The target is the sulfurtransferase TusA from Alphaproteobacteria.

Target sequence: MNCDKYYYRVIDLSGLRCPIPVLRLKKELNTEKSGSIIKVFTTDPATLKDFEIFCNKTGDIIIKSFKESDKFVFIIRKKDKL

Starting nanobody, numbered sequentially along the chain: EVQLVESGGGLVQTGDSLRLSCAASGSDFSYSAMAWFRQAPGKQRELVARVYFSGSANYADFAKVRFTISRDTAKQTVYLQMSSLRPEDTAVYYCAVYSEDGEYWGQGTQVTVSS

The two are predicted to dock like this:
Amino acid sequence: MNCDKYYYRVIDLSGLRCPIPVLRLKKELNTEKSGSIIKVFTTDPATLKDFEIFCNKTGDIIIKSFKESDKFVFIIRKKDKL
Amino acid sequence: EVQLVESGGGLVQTGDSLRLSCAASGSDFSYSAMAWFRQAPGKQRELVARVYFSGSANYADFAKVRFTISRDTAKQTVYLQMSSLRPEDTAVYYCAVYSEDGEYWGQGTQVTVSS
Repeated sequence: MNCDKYYYRVIDLSGLRCPIPVLRLKKELNTEKSGSIIKVFTTDPATLKDFEIFCNKTGDIIIKSFKESDKFVFIIRKKDKL
Repeated sequence: EVQLVESGGGLVQTGDSLRLSCAASGSDFSYSAMAWFRQAPGKQRELVARVYFSGSANYADFAKVRFTISRDTAKQTVYLQMSSLRPEDTAVYYCAVYSEDGEYWGQGTQVTVSS
């Protein structure tokens, strides 16, 4: 029995290839409010590095990352504003 | 109750190595990123390194050459191997684990590097 303790805004970027997933992530995070959490699905293995690089530059935090079936999953918290 | 237990700090000489360890317990931190931060007297807390579930890591510029972060996912434990220590590395080193509830922090372990 799997109960999800958290509700996430889900952004599905499956089927998209480099550089589109990271560009879409940038767009989506620009509209998220500080501290909000999103769940992102991808299928391009380049996103494993691309999302880490992007978030390290912006200060957004990849809380969790893993592979589920044929998708990569990222749980990302939007950076708190100064 | 969530607990982070740091160990491995101490007083060392310039040029020495130290290995810090931090074990997280009290919740499921599967897939969670883990990190080391440090705070020197009179300075703000700063990231040293962050490691993801995959083993991939990001480092602050000052740490890229001399420090290595790693983890044992089964033990929910994160490590910081510090080499070629300098007096400017003197700080309290804090372990952190990320979750949807926010970050959990250890109490800190003191590292003092004498000249």

All structures and binding effects here are computed estimates, and none has been tested by experiment.

The first candidate is Tyr31→Gln + Gly102→Gln. The binder's Tyr31, in CDR1, packs against the target's Lys64 and Phe66 and forms a backbone hydrogen bond with its Ser65, while Gly102 in CDR3 grazes the target's Arg77. Predicted engagement of the target wanes sharply. No reliable pose emerges, and neither mutation can be singled out, so the starting design remains the reference.

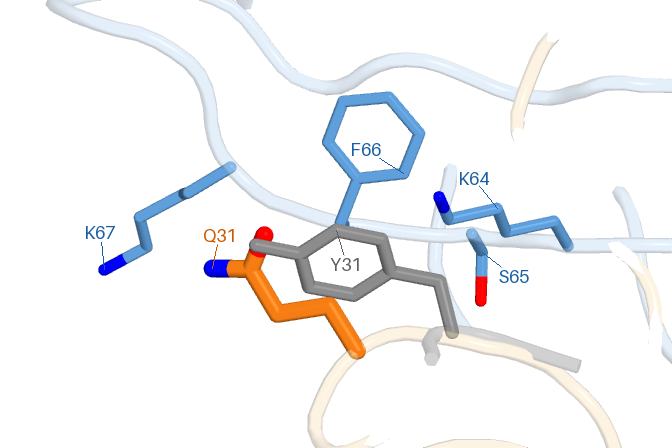
Tyr31→Gln beside the target's Lys64, Ser65, Phe66 and Lys67, with the old side chain gray, the new one orange and target residues blue. The close-ups each come from a single predicted structure, whose polar contacts are dashed; the text counts only contacts that most of the models share.

Ser32→Ala changes a CDR1 residue that only brushes the target's Ile63 and Lys64. Bearing this mutation, the binder is predicted to bind with about the same strength. Ala32 makes the same light contacts, which suggests the serine hydroxyl contributes little. The reference keeps serine.

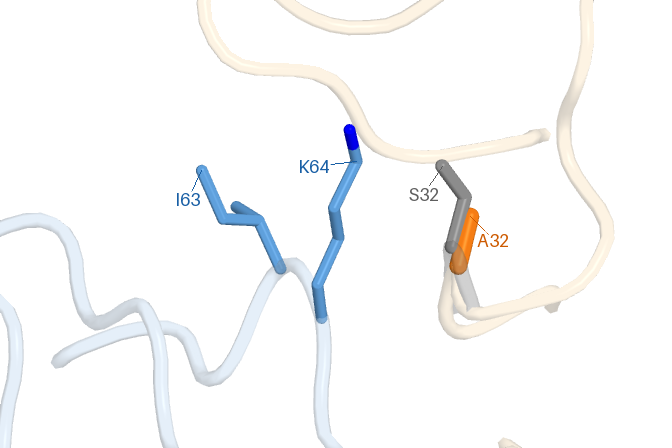
Ser32→Ala with the target's Ile63 and Lys64.

Ser32→Leu puts a larger side chain next to the same two target residues. The binder is expected to hold on far more loosely than the reference does. Leu32 packs against the target's Lys64, but the binder's Tyr31 and Glu100 both lose their packing on that lysine, and Tyr31 loses its backbone bond to the target's Ser65. Since alanine is tolerated, the likely problem is bulk that displaces the neighbors.

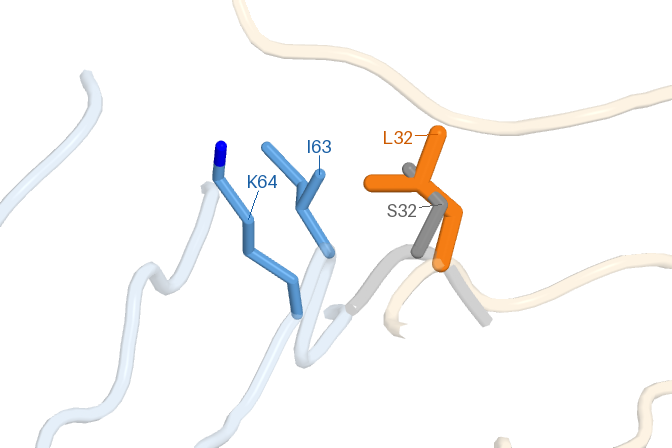
Ser32→Leu with the target's Ile63 and Lys64.

Phe53→Leu alters a CDR2 residue that makes only glancing contact with the target's Ser65. The modeled complex is about as tight as the reference. Leu53 packs on the target's Phe66. The binder's Tyr52 and Ser54 gain contacts with the target's Ser65, while Tyr31 loses its backbone bond there, and contacts with the target's Glu52 and Asn56 are reshuffled. Gains and losses seem to cancel, and the mutation is not kept.

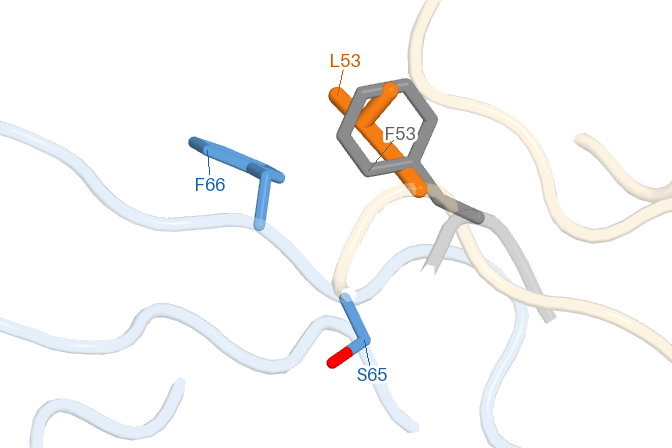
Phe53→Leu with the target's Ser65 and Phe66.

Tyr31→Lys + Tyr52→Arg replaces two binder tyrosines: Tyr31, which lies along the target's Lys64, Ser65 and Phe66, and Tyr52 in CDR2, which packs on the target's Glu52 and Ile62. With both in place, the binder is predicted to fall far short of the reference. It has no dependable pose. Losing aromatic packing may matter, but the two effects cannot be separated.

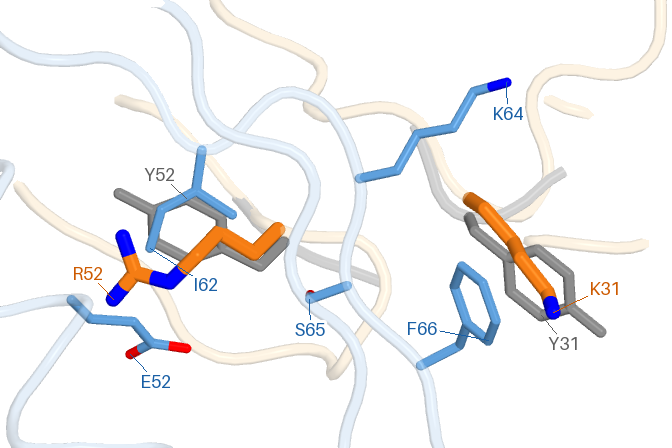
Tyr31→Lys + Tyr52→Arg, overlaid on the reference pose, with the target's Glu52, Ile62, Lys64, Ser65 and Phe66.

Tyr98→Leu changes the CDR3 residue that rests on Ile61 and Ile63 in a target strand. The prediction is a large loss in affinity. The model cannot place the binder with confidence, so hydrophobic character alone appears insufficient on these isoleucines.

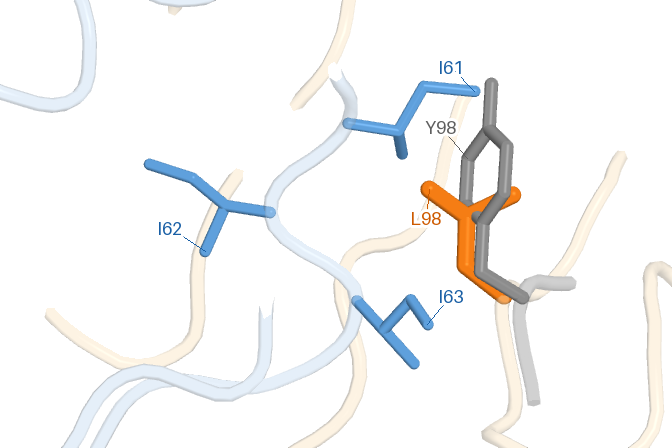
Tyr98→Leu with the target's Ile61, Ile62 and Ile63.

Tyr52→Leu, on its own, removes the binder ring that packs against the target's Glu52 and Ile62. Computed engagement drops steeply. No convincing pose is found. Tyrosine plausibly suits this spot because its broad ring and polar tip can span a charged and a nonpolar neighbor, which leucine cannot.

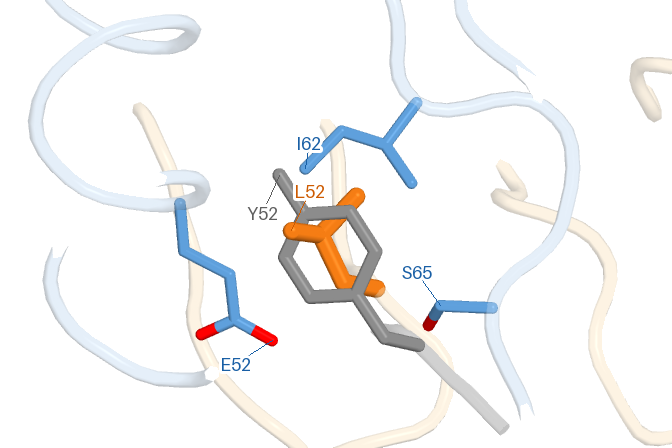
Tyr52→Leu with the target's Glu52, Ile62 and Ser65.

Ser99→Tyr enlarges a CDR3 residue whose backbone hydrogen-bonds to the target's Arg77. Carrying this mutation, the binder is predicted to bind much less strongly. Its placement becomes uncertain, perhaps because a rigid ring is hard to fit without moving the loop.

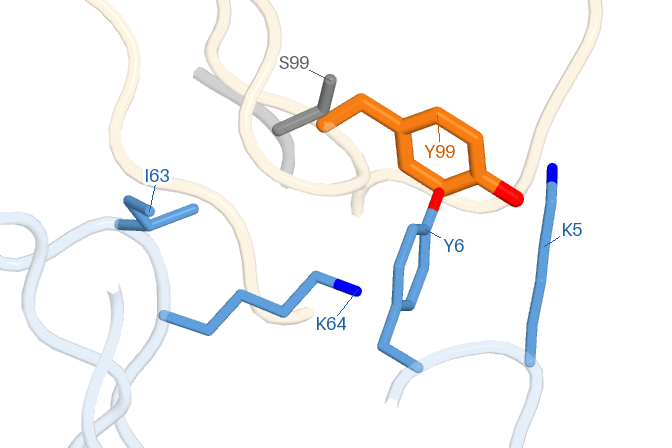
Ser99→Tyr, overlaid on the reference pose, with the target's Lys5, Tyr6, Ile63 and Lys64.

Glu100→Met changes a well-connected CDR3 residue. Glu100 packs against the target's Tyr6, Tyr8, Ile37 and Lys64, hydrogen-bonds to Tyr8 and forms a salt bridge with Lys64. The variant is expected to hold the target more loosely than the reference does. Met100 still packs on Tyr6, Tyr8 and Ile37 and reaches the target's Ile75, but both polar bonds are gone, and the binder's Tyr31 no longer packs on Lys64. Nonpolar contact apparently cannot replace the carboxylate.

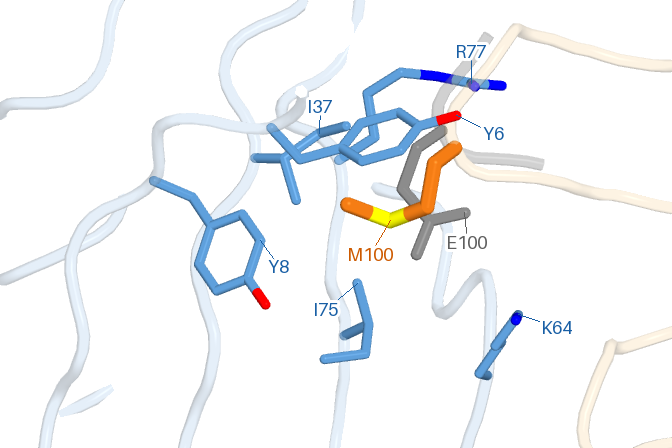
Glu100→Met with the target's Tyr6, Tyr8, Ile37, Lys64, Ile75 and Arg77.

Glu100→Tyr puts a ring in place of the same acid, the partner of the target's Tyr8 and Lys64. The modeled complex is far weaker than the reference. It has no trustworthy pose. Like methionine, tyrosine lacks the charge, and its rigid bulk may explain the larger penalty.

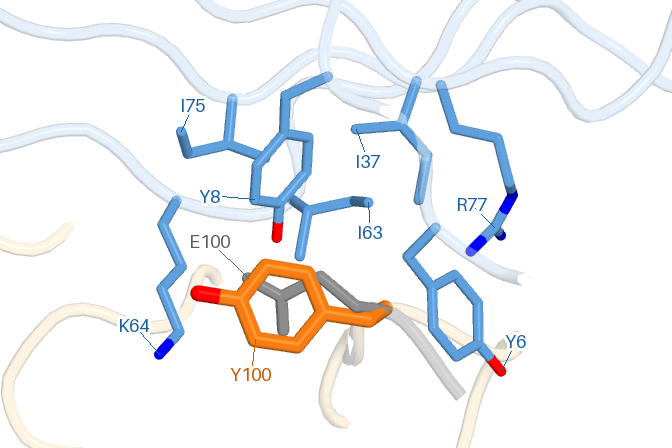
Glu100→Tyr with the target's Tyr6, Tyr8, Ile37, Ile63, Lys64, Ile75 and Arg77.

Tyr98→Phe removes just the hydroxyl from the binder ring lying on the target's Ile61 and Ile63. In the prediction, this binder badly underperforms the reference. It too lacks a reliable pose. Together with the leucine result, this points to a role for the hydroxyl, although the modeled contacts show no hydrogen bond to explain it.

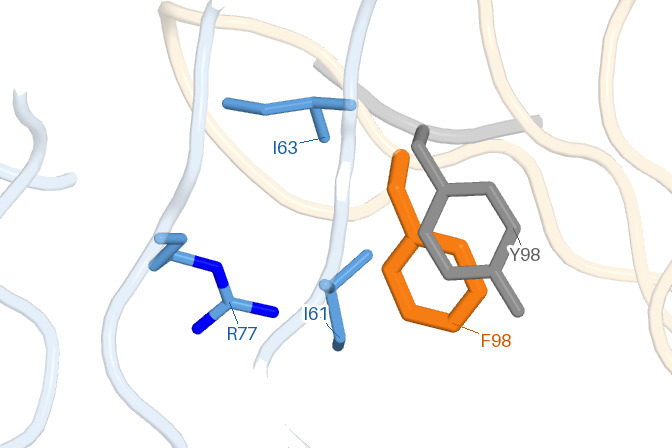
Tyr98→Phe with the target's Ile61, Ile63 and Arg77.

Tyr31→Arg + Phe53→Ala replaces the binder's tyrosine on the target's Lys64, Ser65 and Phe66, along with the phenylalanine that skims Ser65. The estimate is a gain in affinity, and this candidate becomes the reference. Arg31 keeps the tyrosine's packing and backbone bond, Ala53 still just touches Ser65, and the binder's Ser54 gains a hydrogen bond to the target's Glu52. Arginine's long, flat-tipped side chain may stand in for the ring while alanine lets CDR2 settle, but neither can be credited alone.

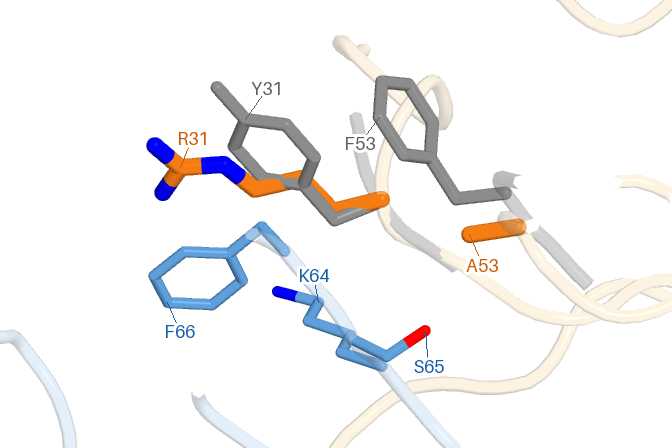
Tyr31→Arg + Phe53→Ala with the target's Lys64, Ser65 and Phe66.

Asn58→Leu changes a CDR2 residue that, in the new reference, packs against and hydrogen-bonds to Asn56 in a target helix. Predicted engagement strengthens, and the mutation is carried forward. Leu58 keeps the packing without the hydrogen bond. That bond may be worth little in competition with water, and leucine is likely cheaper to bury.

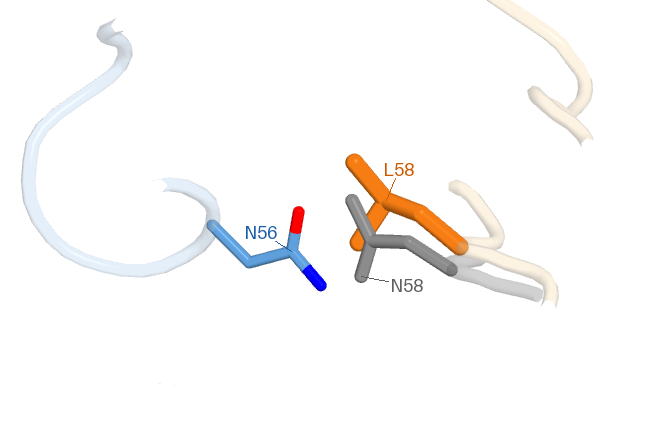
Asn58→Leu with the target's Asn56.

Arg31→Asp + Glu100→Trp alters two binder loops. Arg31 now packs on the target's Phe66 and bonds to its Ser65 backbone. Glu100 bonds to the target's Tyr8 and Lys64 and also packs on its Tyr6, Ile37, Ile63 and Ile75. With these mutations, the binder is predicted to bind far less strongly. No credible pose results. Removing Glu100 is costly in the earlier candidates, but Asp31 may contribute too.

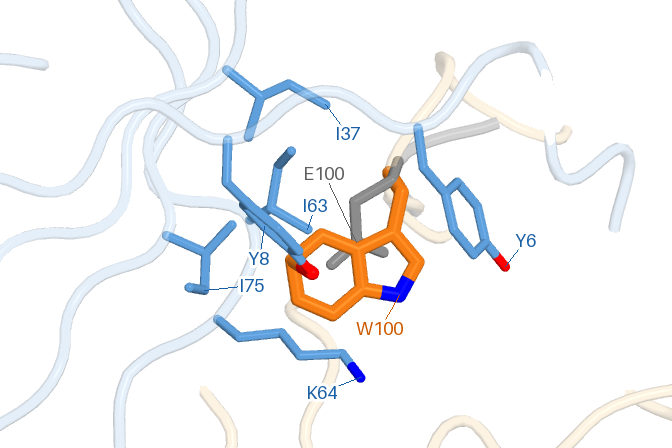
Glu100→Trp with the target's Tyr6, Tyr8, Ile37, Ile63, Lys64 and Ile75.

Arg31→Glu by itself reverses the charge of the binder residue beside the target's Ser65 and Phe66. The binder is expected to grip much more loosely than the reference does. Glu31 packs on the target's Lys64 and Phe66 but makes neither a salt bridge nor the backbone bond to Ser65. The binder's Tyr52 also loses its hydrogen bond and packing with the target's Asn56, suggesting that the binder shifts as a whole.

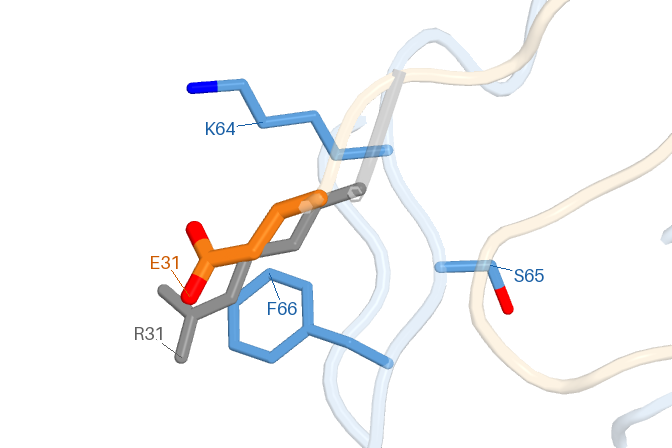
Arg31→Glu with the target's Lys64, Ser65 and Phe66.

Ser99→Glu places an acid at the CDR3 position whose backbone bonds to the target's Arg77. The modeled complex is tighter than the reference, and the mutation is kept. Glu99 retains the backbone bond and adds a salt bridge to the target's Lys64, on which the binder's Ser32 now packs. This seems to outweigh losing the binder's Asp101 salt bridge to the target's Lys5 and Glu100's packing on the target's Ile63. Unlike tyrosine, glutamate is flexible and complements the lysine's charge.

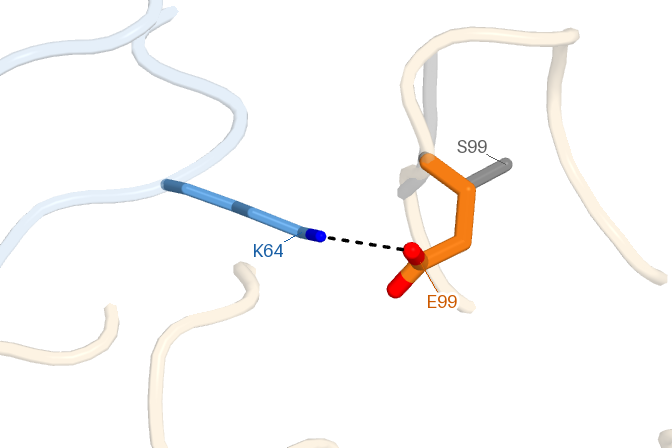
Ser99→Glu with the target's Lys64.

The best design overall carries Tyr31→Arg + Phe53→Ala + Asn58→Leu + Ser99→Glu. It has a confidently modeled interface and is predicted to bind far better than the starting nanobody.

Final sequence: EVQLVESGGGLVQTGDSLRLSCAASGSDFSRSAMAWFRQAPGKQRELVARVYASGSALYADFAKVRFTISRDTAKQTVYLQMSSLRPEDTAVYYCAVYEEDGEYWGQGTQVTVSS

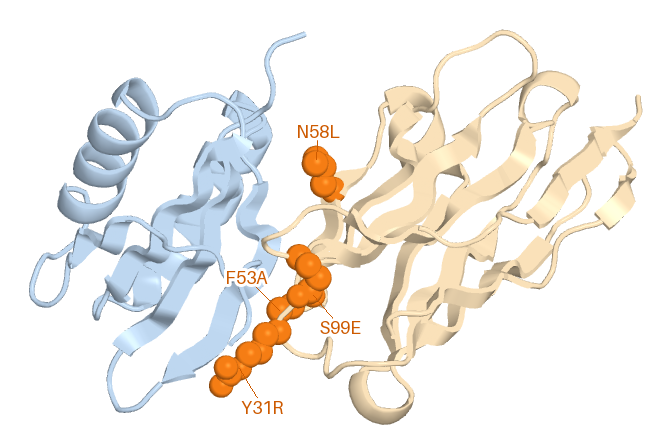
The whole final complex, with the target pale blue, the binder pale orange and the side chains that differ from the start as orange spheres.

The predictions favor a binder that follows the target's strand from Ile61 to Phe66, with backbone bonds from binder positions 31 and 33 to the target's Ser65 and Ile63. Position 31 works with tyrosine, or with arginine alongside Ala53, and position 32 should stay small. Tyrosine is preferred at binder position 98, over the target's Ile61 and Ile63, and at 52, between the target's Ile62 and its helix. On that helix, the binder's Ser54 and Ser56 bond to the target's Glu52, and leucine at 58 suits the target's Asn56.

In CDR3, the models favor acids: Glu99 and Glu100 pair with the target's Lys64, Glu100 also bonds to its Tyr8, and Glu103 pairs with its Arg77. They disfavor bulk at binder position 32, glutamate at 31, a ring at 99, and giving up Tyr52, Tyr98 or Glu100.